The target is a nuclear transport factor 2 family protein from Actinomycetes, or possibly one domain of it.

Target sequence: MSALRPADVRHEVDNLLGRYAELADARDADAVAELLARADVHFAGTTITGRDAIGRHYGHLFETAPISRHLITNVIVDAQQDRADFRCRYSRWQIDPTAQLLAIGDYAGTCRTGESSYFLASFTVTRSWQAES

Starting binder sequence: SAIADRIEKLIKALRKYVKKLYAAERANHANPSEETKKQIKEAKKIIRAIKKELRKLLKILRARKAKAGGKKAKELHELIALVLSFLYSY

Computed backbone of the complex, before any changes:
């Protein structure tokens, strides 16, 4: 009898990705930094690590970010005994003042087990397309 | 530094024109007009130009960081992270 089934691991990864999208859409830099506190965050060939640096990054980003919705799709999870590798698509949509597609890209990374829950250990954002503005 | 000053000026301009863009989009959504459509188009054009310049400076910062060590490399890393914040990869 395994301690964790692949479906249970997938569920935990889905929730972590959903929480990221909700917090990013709320433009809550402190909460995003807490969620990513134990992760290496990779984007555009740069790694940002540590709660304070991640919080500053998202804080600056959210200064000018529109009210948006991140939609996460095509989630693939490779479940291991003590970690899960994931990849998925995201699309980011402005919803105020008008609805329009702003970006399409991918998330990939690793979740690991902590004392009582999974946490993000690495999180890579790769943007494939963005609107001209 | 000169490049840091340039980055800060570009970020200040970006904040200004993003605010103008959202105001114009809001106005056009409420009452479409050729004037508000023109305002949207002009703001987007300026924002694209600012982002293009930020991407150019990003390449320069990365080249400098690759040759730097110690404190200078850390300072360049922080400037790189700052520029990336305003290119909206999240």
């Amino acid at each position: 009898m395994s301690a964790l089934r692949p479906a249970d691991v997938r569920h935990e990864v889905d929730n972590l990705l959903g929480r990221y999208a909700e917090l990013a859409d709320a433009r809550d830099a402190d909460a995003v930094a807490e969620l990513l506190a134990r992760a290496d965050v990779h984007f555009a060939g740069t790694t940002i690590t540590g709660r304070d640096a991640i919080g500053r990054h998202y804080g600056h980003l959210f200064e000018t970010a529109p009210i948006s919705r991140h939609l996460i799709t095509n989630v693939i999870v490779d479940a291991q005994q003590d970690r899960a590798d994931f990849r998925c698509r995201y699309s980011r949509w402005q919803i105020d003042p008008t609805a329009q597609l702003l970006a399409i890209g991918d998330y990939a990374g690793t979740c690991r087990t902590g004392e009582s829950s999974y946490f993000l250990a690495s999180f890579t954002v790769t943007r494939s397309w963005q609107a001209e503005s | 530094s000169a490049i840091a000053d340039r980055i800060e000026k570009l970020i200040k301009a970006l904040r200004k024109y993003v605010k103008k863009l959202y105001a114009a989009e809001r106005a056009n959504h409420a009452n479409p007009s050729e004037e508000t459509k023109k305002q949207i188009k002009e703001a987007k054009k300026i924002i694209r130009a600012i982002k293009k310049e930020l991407r150019k400076l990003l390449k320069i910062l990365r080249a400098r960081k690759a040759k730097a060590g110690g404190k200078k490399a850390k300072e360049l890393h922080e400037l790189i992270a700052l520029v990336l914040s305003f290119l909206y990869s999240y």

All structures here are computer models, and every effect on binding is predicted from them, not measured.

## Step 1: Positions 15, 22 and 87

Is the Arg15Gly, Tyr22Lys, Leu87Met variant a weaker or stronger partner for the target?

Much weaker, the prediction says. In the binder's first helix, Gly15 gives up a salt bridge to the target's Glu63. Lys22 only grazes target Pro66, whereas tyrosine lay against Pro66 and Pro97 and hydrogen-bonded to the Thr64 backbone. Met87 keeps its backbone bond to target Arg127, so the first-helix losses are the likelier cause.

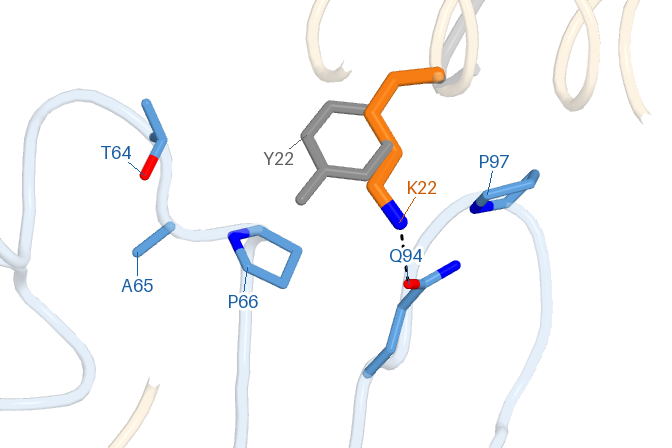
Tyr22Lys near target Thr64, Pro66 and Pro97, with the old side chain gray, the new one orange and target residues blue. The close-ups each come from a single predicted structure, whose polar contacts are dashed; the text goes by what most predictions agree on, which may be fewer bonds.

## Step 2: Positions 22 and 84

Would swapping the parent, still the starting design, for the Tyr22Arg, Leu84Tyr variant improve predicted binding?

No, it is a large setback. Arg22 holds on to the target's Pro66 but loses Thr64 and Pro97. In the third helix, Tyr84 keeps target Thr46 but leaves Phe43, perhaps because a rigid ring fits there less well than leucine. Either substitution could be responsible.

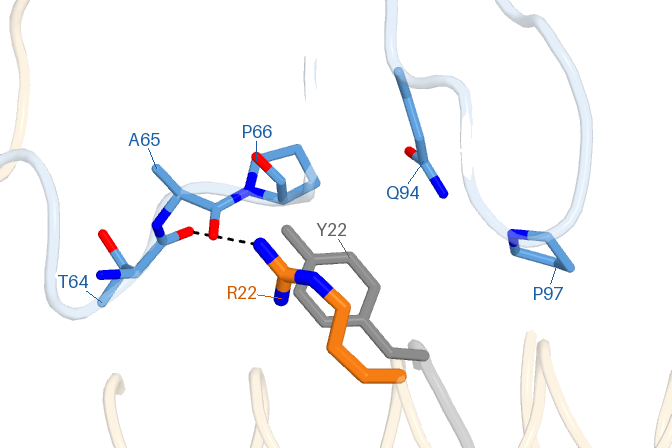
Tyr22Arg beside target Thr64, Pro66 and Pro97.

## Step 3: Positions 25 and 88

What is the verdict on Glu25Asp with Tyr88Gln?

Strongly detrimental in the prediction, with no reliable placement of the binder. The parent's Glu25 hydrogen-bonds to the target's Gln94 and Gln100, which a shorter aspartate may not reach. Tyr88, in the binder's tail, rests against target Leu61 and Thr64, and glutamine lacks its broad ring. Both explanations remain guesses.

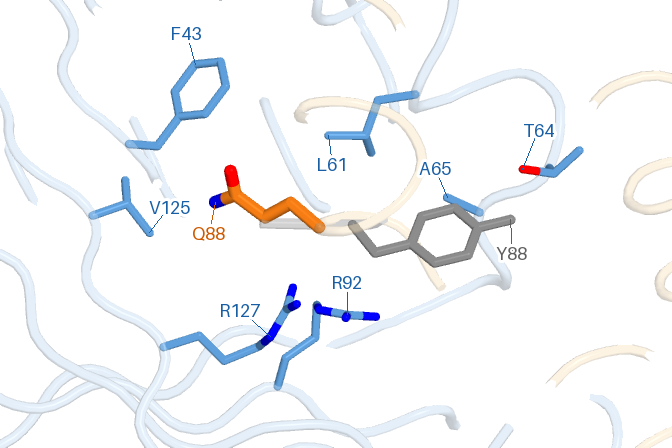
Tyr88Gln, overlaid on the parent's pose, near target Leu61, Thr64 and Arg92.

## Step 4: Positions 22 and 88

Does Tyr22Arg with Tyr88Glu raise, lower or preserve predicted binding?

It raises it, and this variant becomes the parent. Glu88 gives up the ring's contacts with the target's Leu61 and Thr64, but forms a salt bridge with Arg92 and keeps backbone bonds to Arg92 and Arg127. An acid plausibly suits these two arginines. Arg22 again touches just target Pro66, as in step 2, so it can appear in both a gain and a loss.

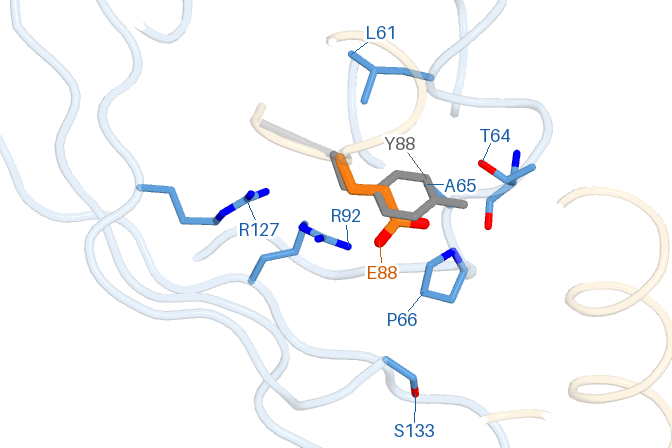
Tyr88Glu among target Leu61, Thr64, Arg92 and Arg127.

## Step 5: Positions 14 and 85

Could Leu14Lys with Ser85Arg weaken the interaction?

Yes, it is predicted to weaken it greatly, and the model finds no convincing arrangement. In the parent, Leu14 leans on the target's Thr64, and Ser85 sits close against His57 and His60 of the same target helix. Arginine may be too large for that space, though lysine also puts a charge where leucine made a nonpolar contact.

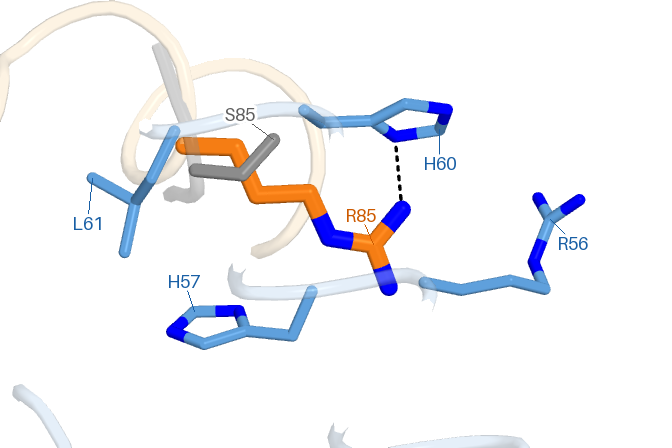
Ser85Arg facing target Arg56, His57, His60 and Leu61.

## Step 6: Positions 86 and 90

Does Phe86Tyr with Tyr90His make a weaker or stronger partner?

Stronger, the model suggests, and both are carried forward. Tyr86 keeps phenylalanine's contacts, while its hydroxyl adds hydrogen bonds to the target's His60 and Glu63. The binder's last residue retains backbone bonds to target Tyr20, His70 and Tyr107. As histidine, it leaves Ala24 and Phe62, among others, meets Phe43 and Val125, and hydrogen-bonds to His57. Both rings gain polar partners, so either may help.

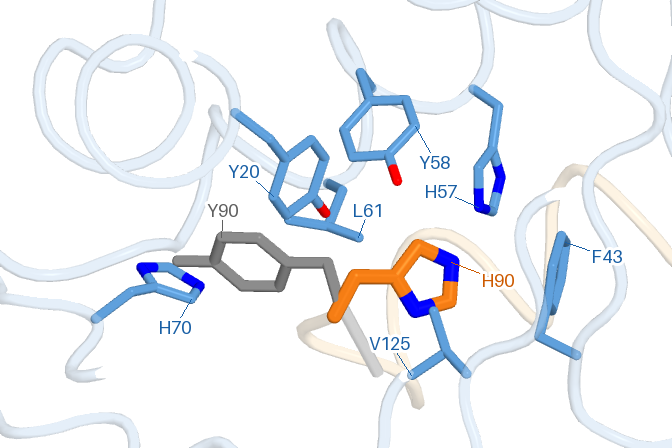
Tyr90His among target Phe43, His57, Tyr58, Leu61 and Val125.

## Step 7: Positions 81, 87 and 90

Would adopting Ala81Arg, Leu87Gln and His90Leu improve on the new parent?

No, a large setback is predicted. Arg81 reaches the target's Ile48 but brings positive charge close to Arg56, where repulsion is likely. Leu90 still finds nonpolar neighbors but cannot make histidine's side-chain bond to target His57. Gln87 adds a backbone bond to target Arg127, which evidently does not compensate.

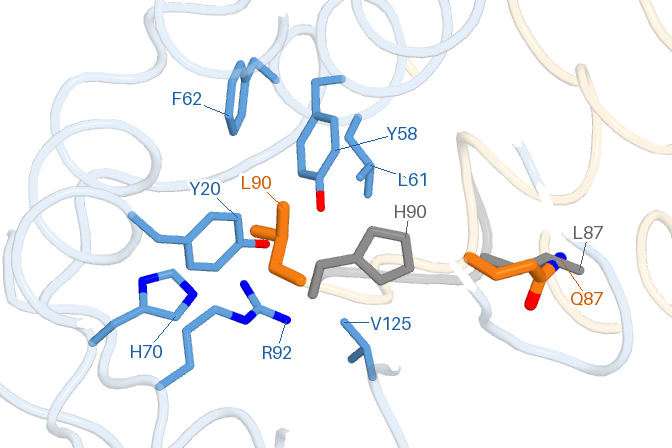
His90Leu and Leu87Gln, with target Tyr58, Leu61, Phe62, His70 and Arg92.

## Step 8: Positions 88 and 89

How do Glu88Arg and Ser89Glu fare together?

They are predicted to be detrimental. In the current parent, Glu88 pairs with the target's Arg127, and Ser89 hydrogen-bonds to Arg92. Glu89 takes over the salt bridge, but Arg92 loses the serine's bond and has the positive Arg88 nearby. That like-charge pairing may explain why moving the acid along is not enough.

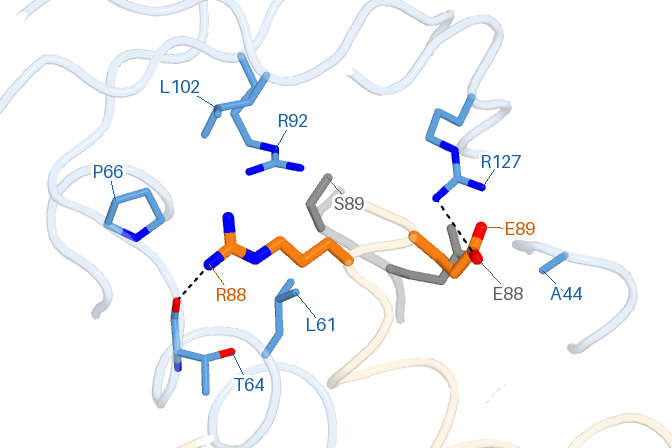
Glu88Arg and Ser89Glu near target Ala44, Arg92 and Arg127.

## Step 9: Positions 15, 81 and 88

Is binding expected to rise, fall or hold with Arg15His, Ala81Gln and Glu88Tyr?

To fall. His15 reduces the salt bridge with the target's Glu63 to a hydrogen bond. Tyr88 lies against target Phe43, Ala44 and Arg127 but cannot offer a negative charge. Gln81 gains a hydrogen bond to target Thr46, yet the loss of both salt bridges seems to matter more.

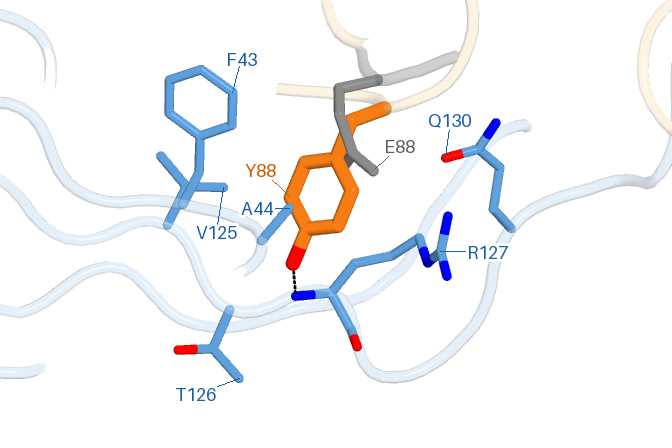
Glu88Tyr beside target Phe43, Ala44 and Arg127.

## Step 10: Positions 80, 82 and 86

Might Ile80Leu, Leu82Tyr and Tyr86Trp loosen the interaction?

Yes, severely, by the model's estimate. Trp86 covers the same target residues but loses the hydrogen bonds to His60 and Glu63. Tyr82 meets target His60 as leucine did, and position 80 still only brushes Thr46. Binder Ser85 also loses its bonds to target His57, so the larger rings may shift the third helix.

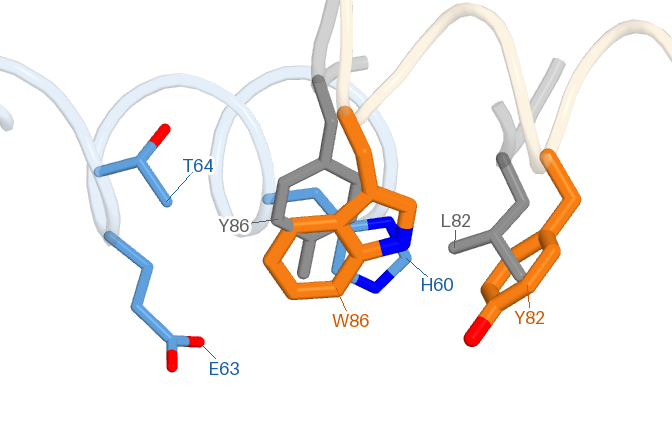
Tyr86Trp and Leu82Tyr against target His60, Glu63 and Thr64.

## Step 11: Positions 25 and 89

Is the Glu25Met, Ser89Ile variant the weaker or the stronger partner?

The weaker, according to the prediction. Met25 stays against the target's Pro97 but drops the hydrogen bond to Gln94. Ile89 trades the bond to target Arg92 for nonpolar contact with Phe43 and Val125, and neighboring Glu88 loses its salt bridge. A branched side chain may disturb the way the tail settles.

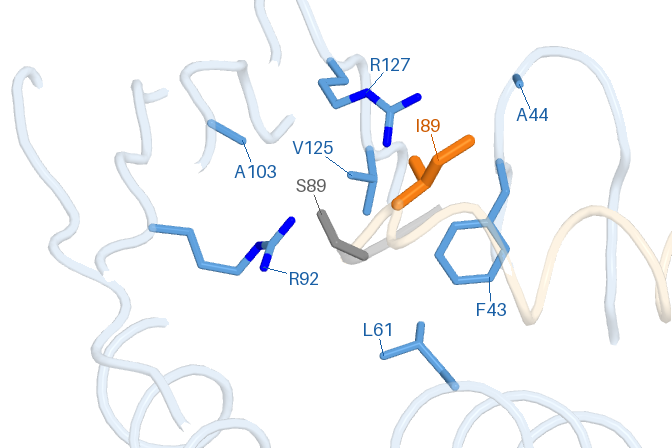
Ser89Ile near target Phe43, Arg92, Val125 and Arg127.

## Step 12: Positions 59, 81 and 89

Would replacing the parent with the Lys59Pro, Ala81Val, Ser89Gly variant be an improvement?

Yes, a predicted improvement, and all three are kept. Val81 rests against the target's Ile48 and His57, which alanine scarcely reached. Gly89 gives up the bond to target Arg92, but its flexibility may help His90, which now lies more closely against His57. Position 59, in the second helix, has no lasting target contact either way. Proline usually strains a helix, and the contacts do not explain its role.

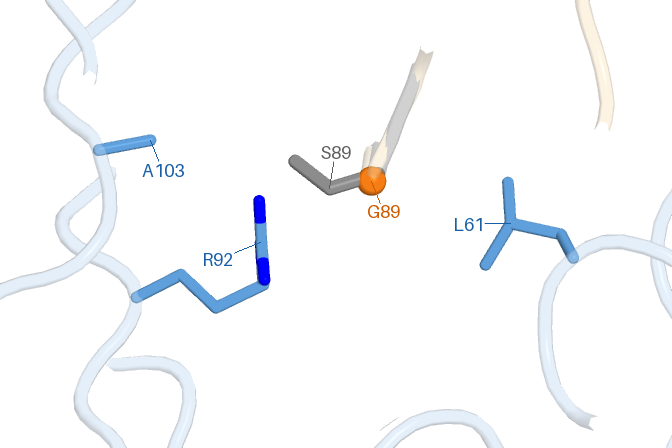
Ser89Gly near target Leu61, Arg92 and Ala103.

## Step 13: Positions 22 and 90

What is the predicted verdict on Arg22Tyr with His90Phe?

Detrimental. Tyr22 restores the hydrogen bond to the target's Thr64 backbone. Phe90 keeps the terminal backbone bonds but moves toward target Ala24 and Phe62, much like the original tyrosine, abandoning His57, Phe43 and Val125. Since position 22 gains contacts, losing the histidine is the more plausible cause.

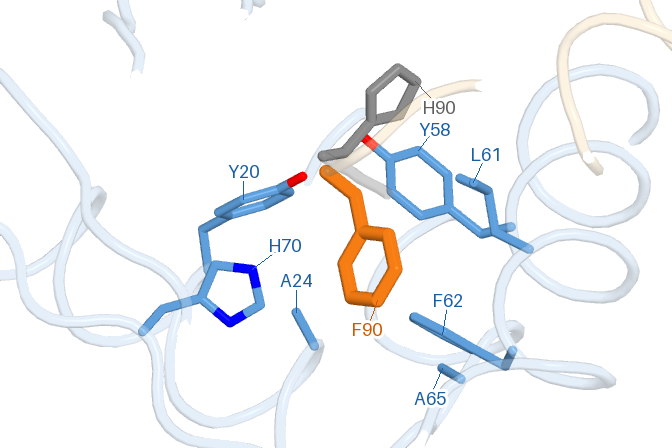
His90Phe among target Tyr20, Ala24, Leu61, Phe62 and His70.

## Step 14: Positions 81 and 85

Do Val81Leu and Ser85Asn raise, lower or preserve the computed binding?

They lower it sharply. Leu81 exchanges the target's His57 for Thr46. Asn85 hydrogen-bonds to target His57 and His60 but loses serine's bond to the His57 backbone. Elsewhere, binder Arg62 and Tyr86 lose bonds to target Thr46 and His60, respectively. Both new side chains are larger and may crowd a close fit.

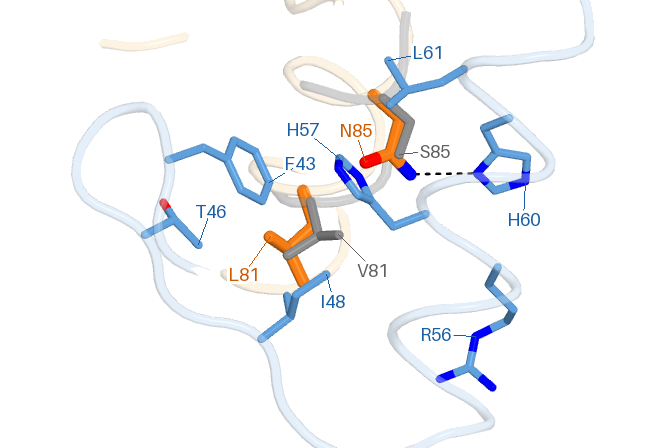
Ser85Asn and Val81Leu by target Thr46, Ile48, His57 and His60.

## Step 15: Positions 81 and 90

Could Val81His with His90Leu weaken the hold on the target?

Yes, the model expects it to. His81 hydrogen-bonds to the target's Thr46, while binder Arg62 loses its own bond there. Leu90 keeps the backbone bonds and several nonpolar neighbors. However, both positions lose target His57, and Ser85 loses a bond to it too, suggesting that this histidine is an important partner.

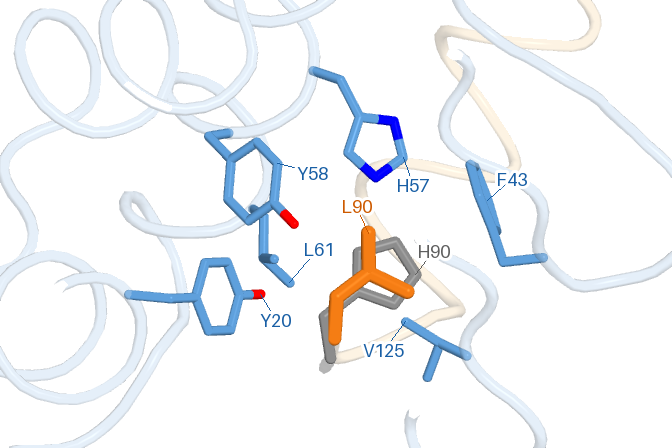
His90Leu among target Phe43, His57, Tyr58 and Val125.

## Step 16: Positions 25 and 80

Do Glu25Arg and Ile80Val give a weaker or stronger partner?

Far weaker, it is predicted, and no dependable complex emerges. The parent's Ile80 hardly meets the target's Thr46, so trimming it seems the milder change. Arg25 reverses the charge and lengthens a side chain that bonded to target Gln94, making it the likelier, though unproven, cause.

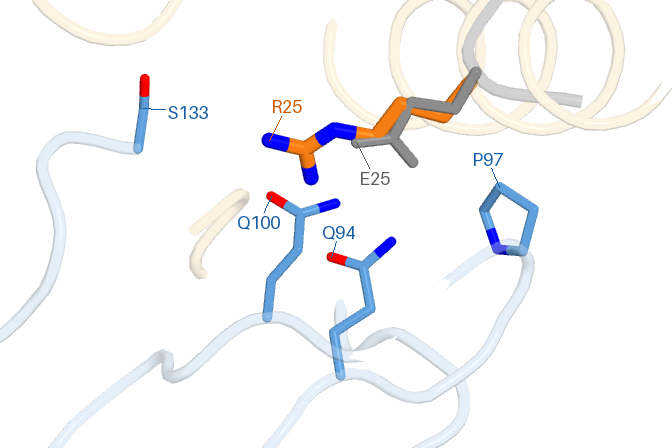
Glu25Arg, overlaid on the parent's pose, near target Gln94, Pro97 and Gln100.

## Step 17: Positions 22, 62 and 86

Would switching to Arg22Glu, Arg62Asn and Tyr86Asp improve the design?

No, the prediction is a major setback, with the binder's position left uncertain. The parent's Arg22 touches the target's Pro66, and Arg62 hydrogen-bonds to Thr46 and the Ala44 backbone, a reach asparagine may lack. Asp86 removes a well-connected ring and could put negative charge beside target Glu63. Their separate effects are unknown.

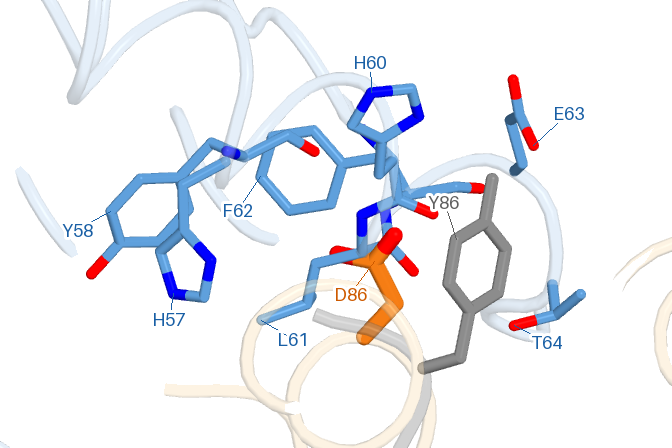
Tyr86Asp, overlaid on the parent's pose, near target His60, Glu63 and Thr64.

## What the predictions favor

The best design is the one from step 12, which carries Tyr22Arg, Lys59Pro, Ala81Val, Phe86Tyr, Tyr88Glu, Ser89Gly and Tyr90His. Its interface is modelled with confidence, and it is predicted to bind far better than the start.

Final binder sequence: SAIADRIEKLIKALRKYVKKLRAAERANHANPSEETKKQIKEAKKIIRAIKKELRKLLPILRARKAKAGGKKAKELHELIVLVLSYLEGH

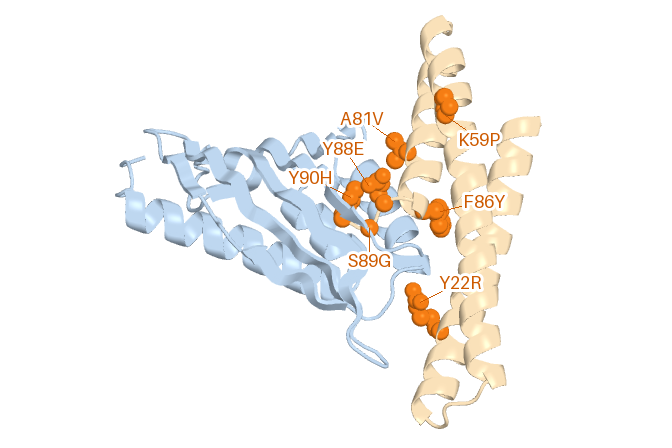
The final complex, with the target pale blue, the binder pale orange and side chains that differ from the start as orange spheres.

The binder's third helix and tail carry most of the interface. Because substitutions came in groups, the preferences at single positions are inferences. The predictions favor a compact nonpolar valine at 81 against target Ile48 and His57, leucines at 82 and 84, and a small serine at 85 bonding to His57. Tyrosine at 86 supplies a ring and a hydroxyl for target His60 and Glu63. In the tail, they favor an acid at 88 for target Arg127, glycine at 89, and a terminal histidine that bonds to His57 while its backbone engages Tyr20, His70 and Tyr107.

In the other helices, they favor keeping Arg15 for the target's Glu63, Glu25 for Gln94, and Arg62 for Ala44 and Thr46. They disfavor positive charge near target Arg56 or Arg92, side chains larger than valine at 81 or serine at 85, and nonpolar replacements that sacrifice the hydrogen bonds made from binder positions 25, 86 and 90.